The target, a bacterial BFN domain-containing protein: MTNKIEVAVNSIRLEENSDTPIMILSDPLTNKVLPIWIGTIEAVSIAYAQEGVLHERPQTHDLIIDVIESLNAVLKEVSISNIKDKTYYADLILSTINGDISLTARPSDAIALALRSEAPITVNKDVFEANSIDLIGDKAEDIQEFKEFIDNITPDDFL

The starting design, an 87-residue minibinder: MTEEQARELEELAVRYDALARQFDAAIEELHRRLSALMSKGEISREDEEEIRRIRRRLRGAKMYRRQIEFYQLRIRRILDEYYASRQ

Predicted complex (target, then binder):
Amino acid sequence: MTNKIEVAVNSIRLEENSDTPIMILSDPLTNKVLPIWIGTIEAVSIAYAQEGVLHERPQTHDLIIDVIESLNAVLKEVSISNIKDKTYYADLILSTINGDISLTARPSDAIALALRSEAPITVNKDVFEANSIDLIGDKAEDIQEFKEFIDNITPDDFL
Amino acid sequence: MTEEQARELEELAVRYDALARQFDAAIEELHRRLSALMSKGEISREDEEEIRRIRRRLRGAKMYRRQIEFYQLRIRRILDEYYASRQ
């Protein structure tokens, strides 16, 4: 029923011949990923969210979530909805007392906010299918990735 | 993929299921703490600051819980492909 694919942030990598970070969005049901070039500052913000880094004072993306919550609104979804001239556009779908609203944002900012909230990350199905690539992985590397993640997190850090 | 690697993935799947339950429990505990503070008749400034801290911790815990779910799906997909290729 939906024209969207739910994705997760697989990784952030540096392109071999460039200093520009690449955010890798994966469909966990396939080997397909969507690479998106992002800025260095935004890459750090996404990495902090993925590692569960908790700051005593809110950083910019944390502050934005605090503002949304203070206004009794909810970030329902982040969607990579379009690509134009090789630039990806994202939508923030907010639920408010007066109904849903949509705000345009850079994918990097949208993803940083989604990771700090309950919002799923989606990509328009046509956009994903037209721009995704196959990520050919080594199963030994996949197993190592799974081990490293589970070995380094505990819910006690949040209690 | 080897049979040894498949066994490793099955063991990881069990560990991920257990970790998911642990995060669910932590999230429930944080919700309980939040609910208790928000239901007080008079909410002090200190209470408001604690509510904000709990909400931040909830967001972090829920982010990891979603990542656990995506890894559970990836592990299951890899195993399903392996078992399908042997049938």

The binder laid two helices across the site. Helix 1 followed the target's C-terminal stretch from K139 to L159, including the hydrophobic F146, F149, I153 and F158. Helix 2 shared that stretch and also reached target P28, A49 to G52, the acidic D66 and E69, and L115 to E118. All structures and binding effects described here were computed, not measured.

The first mutant combined F23Y, R74L and I75T. Binder F23 had rested on target I153, T154, P155 and F158; R74 and I75 had touched target F146, with R74 also bridging to D142 and E145. This mutant's affinity was estimated to be far lower than that of the starting design. It could not be placed reliably on the target, but lost salt bridges and poorer cover for F146 were plausible causes.

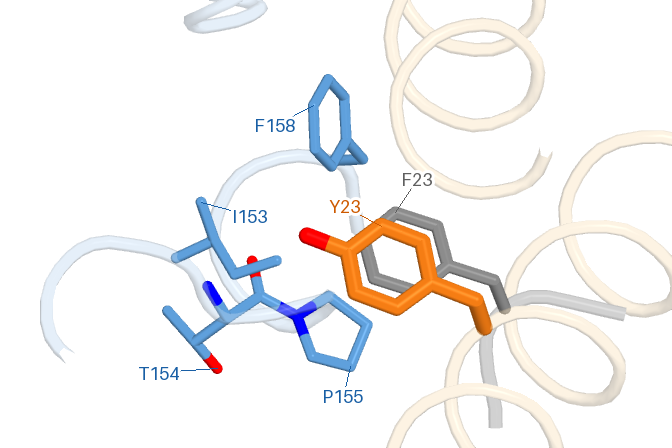
F23Y with target I153, T154, P155 and F158, showing the old side chain in gray, the new in orange and target residues in blue. The close-ups each come from a single predicted structure, whose polar contacts are dashed; the text counts only contacts that most of the models share.

R55K, R66G and L73I, also made on the starting design, altered helix 2, where R55 had grazed target E69, R66 had grazed E6 and E118 to P120, and L73 had touched P28. The replacements were predicted to disfavor binding. K55 and I73 kept their contacts, while G66 made none and binder R74 left target P28. Glycine may have loosened the helix.

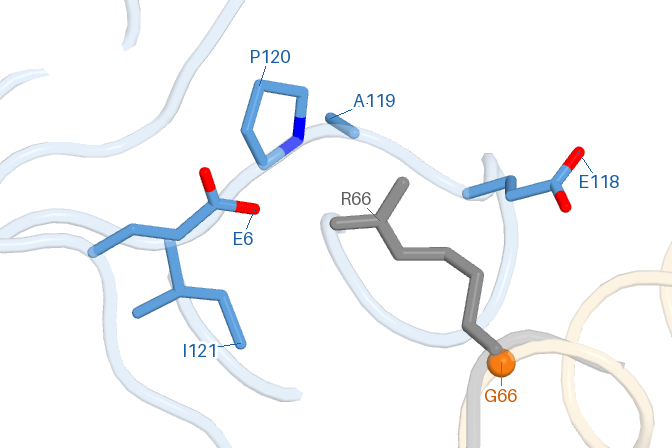
R66G with target E6 and E118 to I121.

The binder was next changed by R33E, R56A and Y64F. R33 had brushed target L159, R56 had paired with D66, and Y64 had hydrogen-bonded to the backbone of Q50 to G52. What followed for modelled binding was no net effect. Those polar bonds disappeared, but F64 retained the ring's packing and added target F149, suggesting that the hydroxyl was dispensable.

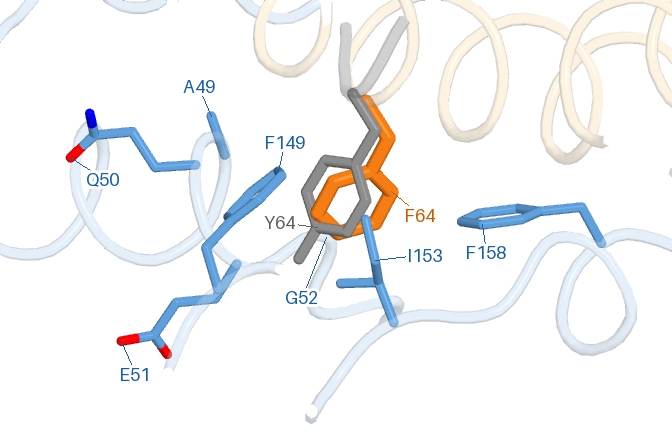
Y64F with target A49 to G52, F149, I153 and F158.

E29V and Y71R replaced a glutamate lying against target L159 and a tyrosine that hydrogen-bonded to target E145 and covered F146 and F149. Where they were made, predicted affinity was preserved. V29 still met L159, and R71 formed a salt bridge with E145 while touching both rings, perhaps an even trade.

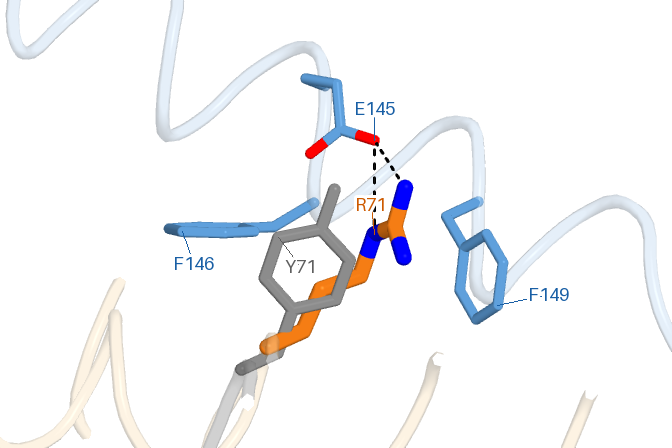
Y71R with target E145, F146 and F149.

E29D, R59A and A61L came next. E29 had touched target L159 and A61 target F158, while R59 had bridged to target D66 and E69 and bonded to the R116 backbone. Affinity was estimated to be lower than that of the running best, still the starting design. L61 gained target P155, but D29 lost its contact and A59 merely touched R116. Removing the arginine's polar network was a likely cost.

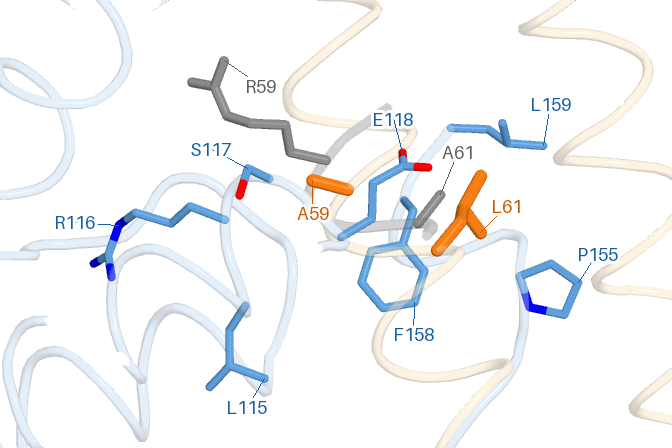
R59A and A61L with target L115 to E118, P155, F158 and L159.

M63H, Q67R and Y71F ran along one face of helix 2. M63 had contacted target A49, Q50 and L115, Q67 had met F149, and Y71 had lain on E145, F146 and F149. Together the replacements were predicted to favor binding, and this mutant became the running best. H63 hydrogen-bonded to the target backbone at A49 and L115, R67 did so at Q50, and F71 kept the aromatic packing. The new bonds may have explained the gain, though no replacement was tested alone.

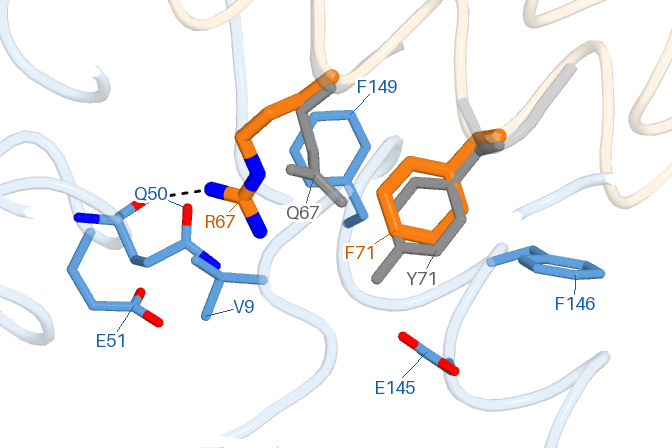
Y71F and Q67R with target Q50, E51, E145, F146 and F149.

That design was changed by L12M, R56H and R66S. L12 had sat against target F146 and K147, R56 had paired with D66, and R66 by now engaged E6, E118 and P120. What followed was a large predicted impairment. M12 kept its partners, H56 moved to target G52 and L54, and S66 made no lasting contact. Binder R59 also lost target D66, so the combined loss of salt bridges may have been responsible.

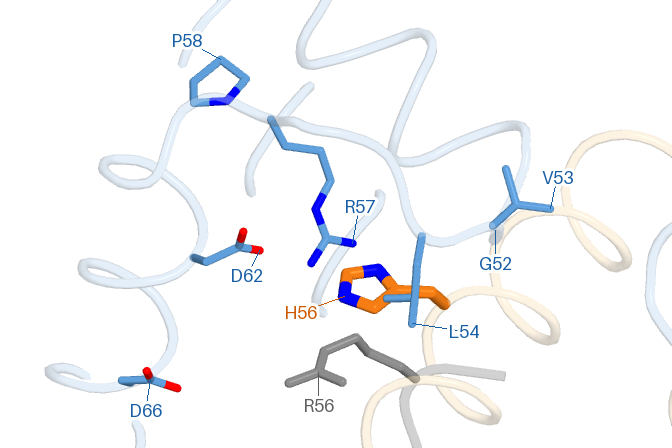
R56H with target G52, L54, P58, D62 and D66.

F23W and R52Q enlarged the ring resting on target I153 to P155 and F158 and removed an arginine with no stable partner. With both made, computed affinity held about level. W23 covered the same residues and Q52 only grazed target D66, consistent with a largely unchanged interface.

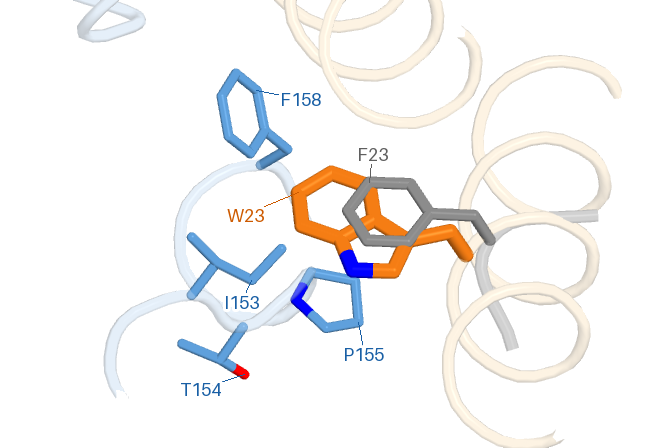
F23W with target I153, T154, P155 and F158.

E29L, A61R and R67T replaced residues that had touched target L159, F158, and Q50 with F149, respectively. The mutant's estimated affinity was below that of the running best. R61 bonded to the target backbone at D157 and F158, but L29 lost contact, T67 gave up Q50, and binder F23 left T154 and P155. These losses apparently outweighed the new bonds.

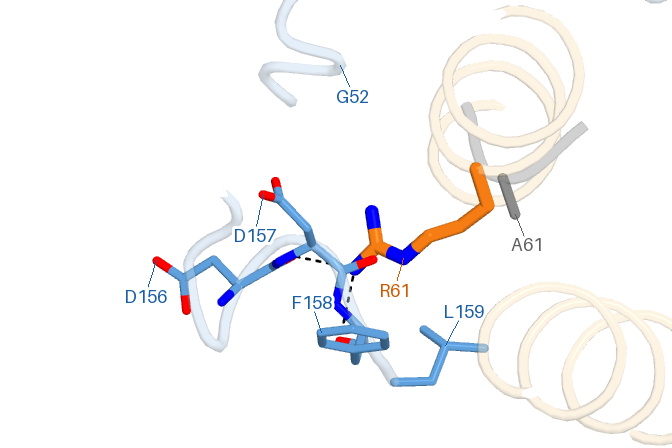
A61R with target G52 and D156 to L159.

F23L, L30V and F71W resized three hydrophobic residues. F23 had spanned target I153 to P155 and F158, L30 had met L159, and F71 had covered E145, F146 and F149. The set was predicted to disfavor binding strongly. W71 kept its partners, but L23 reached only F158 and V30 lost L159. The smaller side chains probably left the target's tail poorly covered.

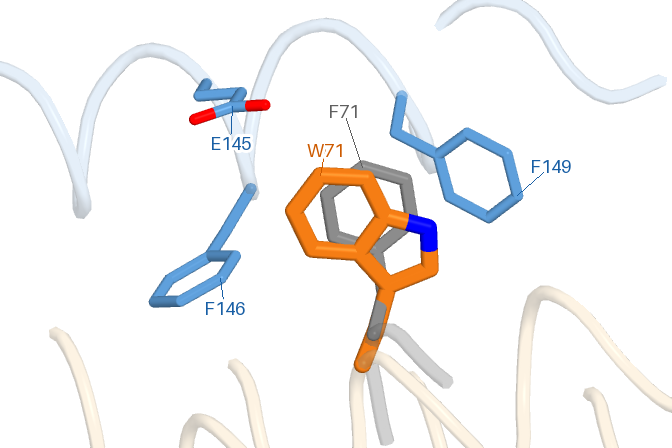
F71W with target E145, F146 and F149.

The running best was then changed by Q22F, R59Y and R74A. Q22 had skimmed target P155, R59 had paired with D66 and E69, and R74 with D142 and E145. Severe impairment of modelled binding followed. No dependable bound arrangement emerged, so the explanation was tentative: two acidic patches on the target had each lost an arginine partner.

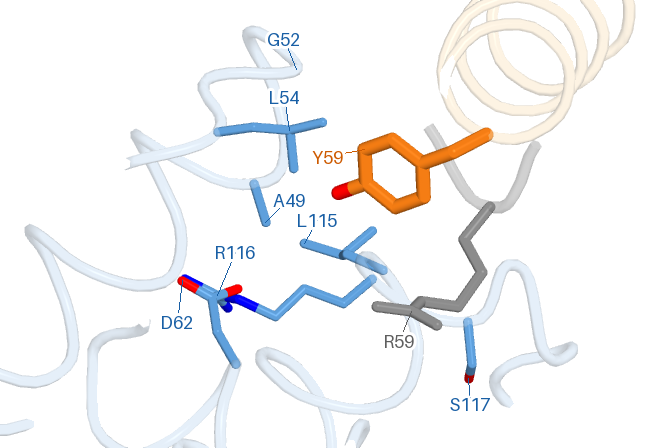
R59Y with target A49, G52, L54, D62 and L115 to S117.

In the mutant with Q22E, F70L and F71D, the old residues had respectively brushed target P155, rested on E6 to A8 and P28, and covered E145, F146 and F149. Predicted affinity fell steeply. E22 touched P155, L70 kept only A8 and D71 only F146, while binder R67 lost target Q50. A carboxylate among aromatic rings and beside target E145 was probably a poor match.

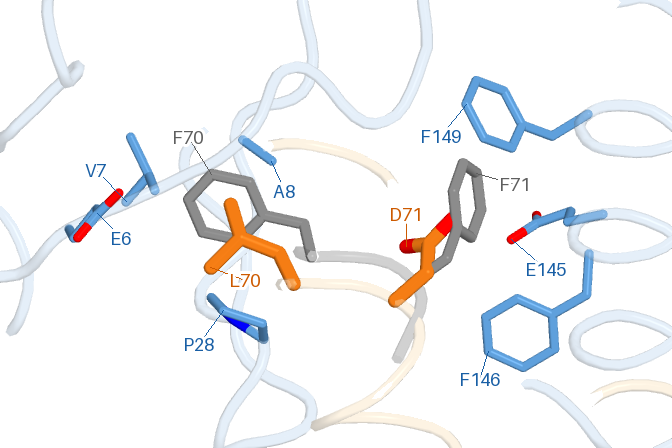
F70L and F71D with target E6 to A8, P28, E145, F146 and F149.

L12P and A61P put a proline in each helix, where L12 had contacted target F146 and K147 and A61 target F158. Affinity was estimated to be far below that of the running best. P61 retained F158, but P12 lost F146 and binder E8 lost its salt bridge to K147. Proline cannot donate a backbone hydrogen bond and likely strained the helices.

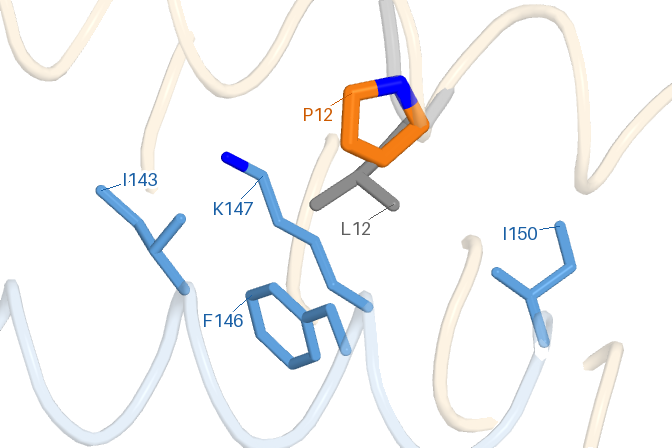
L12P with target I143, F146, K147 and I150.

L30F, H63V and F70R followed. L30 had touched target L159, H63 had bonded to A49 and L115, and F70 had lain on E6 to A8 and P28. These replacements heavily disfavored binding in the prediction. F30 kept L159 and R70 paired with E6, but V63 shifted to target R116 and S117, and binder R56 lost target D66. Valine's inability to make the histidine's hydrogen bonds may have contributed.

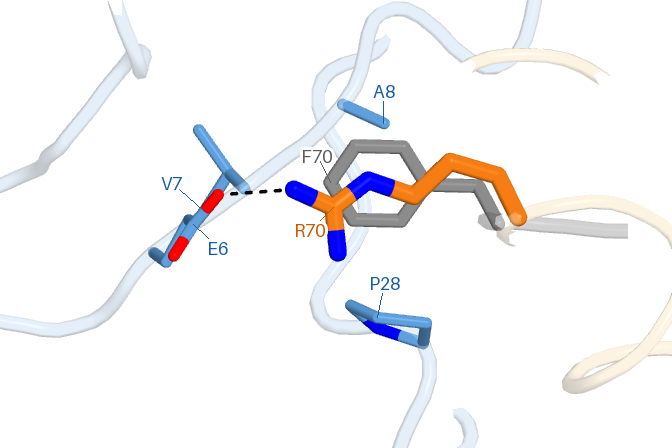
F70R with target E6, V7, A8 and P28.

The binder was changed by L9E and L30V, at leucines that had met target I143 and F146, and target L159. The predicted result was major impairment. E9 stayed against the same hydrophobic residues, presumably at a cost for burying its charge, while V30 only skimmed target F158 and L159. Either could have mattered.

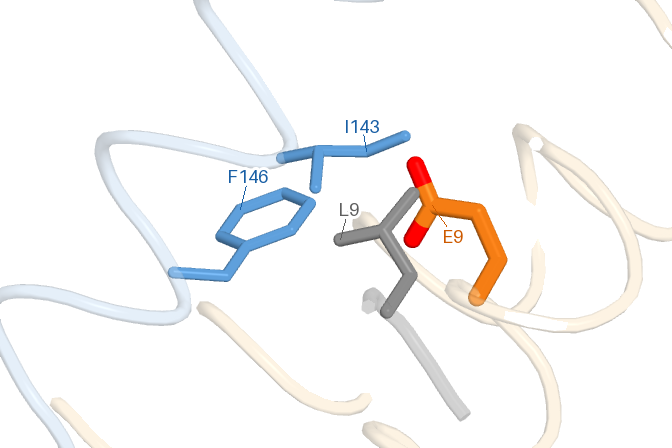
L9E with target I143 and F146.

L19A, K62R and Y64L were tried together. L19 had touched target I150 and I153, K62 had paired with E118, and Y64 had bonded to the Q50 to G52 backbone while contacting F149, I153 and F158. Where they were made, predicted affinity climbed, and all three entered the running best. L64 kept the packing without the hydrogen bonds, R62 kept the salt bridge, and A19 only brushed I150. Binder H63 gained a bond to target Q50, so the smaller residues perhaps let the helices settle differently.

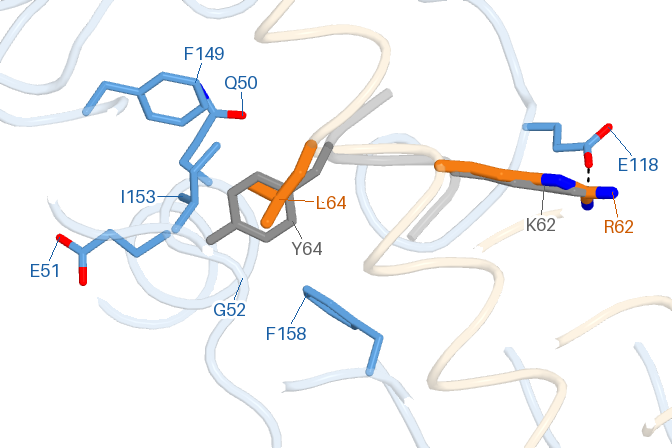
Y64L and K62R with target Q50 to G52, E118, F149, I153 and F158.

F23Y, F70Q and I78M were made on that background. F23 had lain on target I153 to P155 and F158, F70 on A8 and P28, and I78 on K139 and F146. Estimated affinity was close to that of the running best, which was retained. Y23 added a bond to the target T154 backbone, M78 added D142, and Q70 lost contact. Either the changes offset one another or the ring at 70 mattered little.

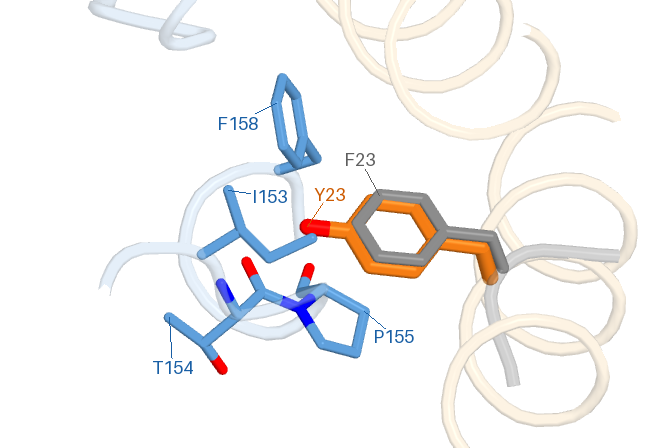
F23Y with target I153, T154, P155 and F158.

F23W and F70M replaced the same phenylalanines, one on the target's tail and the other on target A8 and P28. The pair was predicted to favor binding and was kept. W23 held the same partners and M70 only grazed P28, while binder A19 and R57 settled against target I150 and F158. The contacts did not clearly explain the gain, and F23W had earlier been part of a neutral mutant.

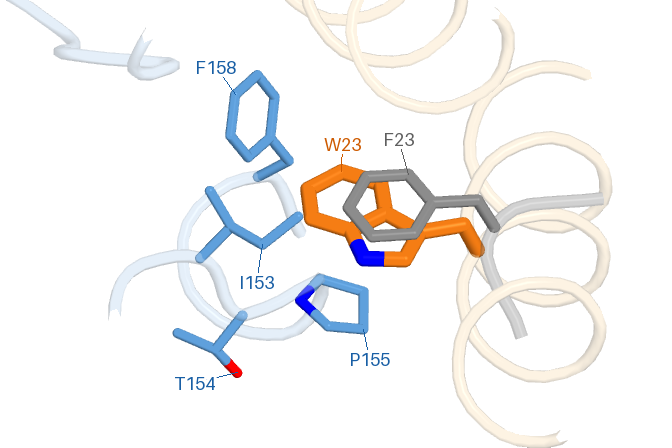
F23W with target I153, T154, P155 and F158.

The best design overall, predicted to bind far better than the start, carried L19A, F23W, K62R, M63H, Y64L, Q67R, F70M and Y71F: MTEEQARELEELAVRYDAAARQWDAAIEELHRRLSALMSKGEISREDEEEIRRIRRRLRGARHLRRRIEMFQLRIRRILDEYYASRQ

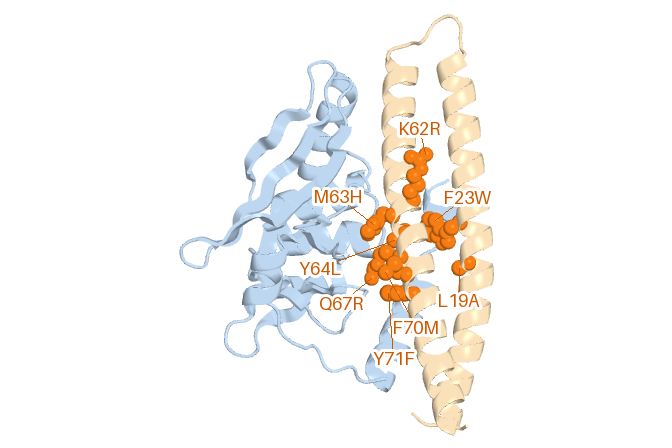
The final complex, with the target pale blue, the binder pale orange and side chains that differ from the start as orange spheres.

The final interface was modelled with confidence. The predictions favored hydrophobic cover for target F146, F149, I153, F158 and L159, supplied by binder L9, L12, Y16, L30, L64, I68 and I75, a large aromatic at 23, and phenylalanine at 71, where tyrosine and arginine also fitted. Around that cover they favored arginines at binder 59 and 74, facing the target's D66/E69 and D142/E145 pairs, and hydrogen-bond donors such as H63 and R67 near target Q50. Binder R66 seemed worth keeping, whereas 64 needed no hydroxyl and 70 no ring.

The predictions disfavored mutants with acidic residues at binder 9 or 71, smaller side chains at 23 or 30, loss of R59 or R74, or proline or glycine within the helices. Because replacements always came in groups, each of these preferences remained an inference.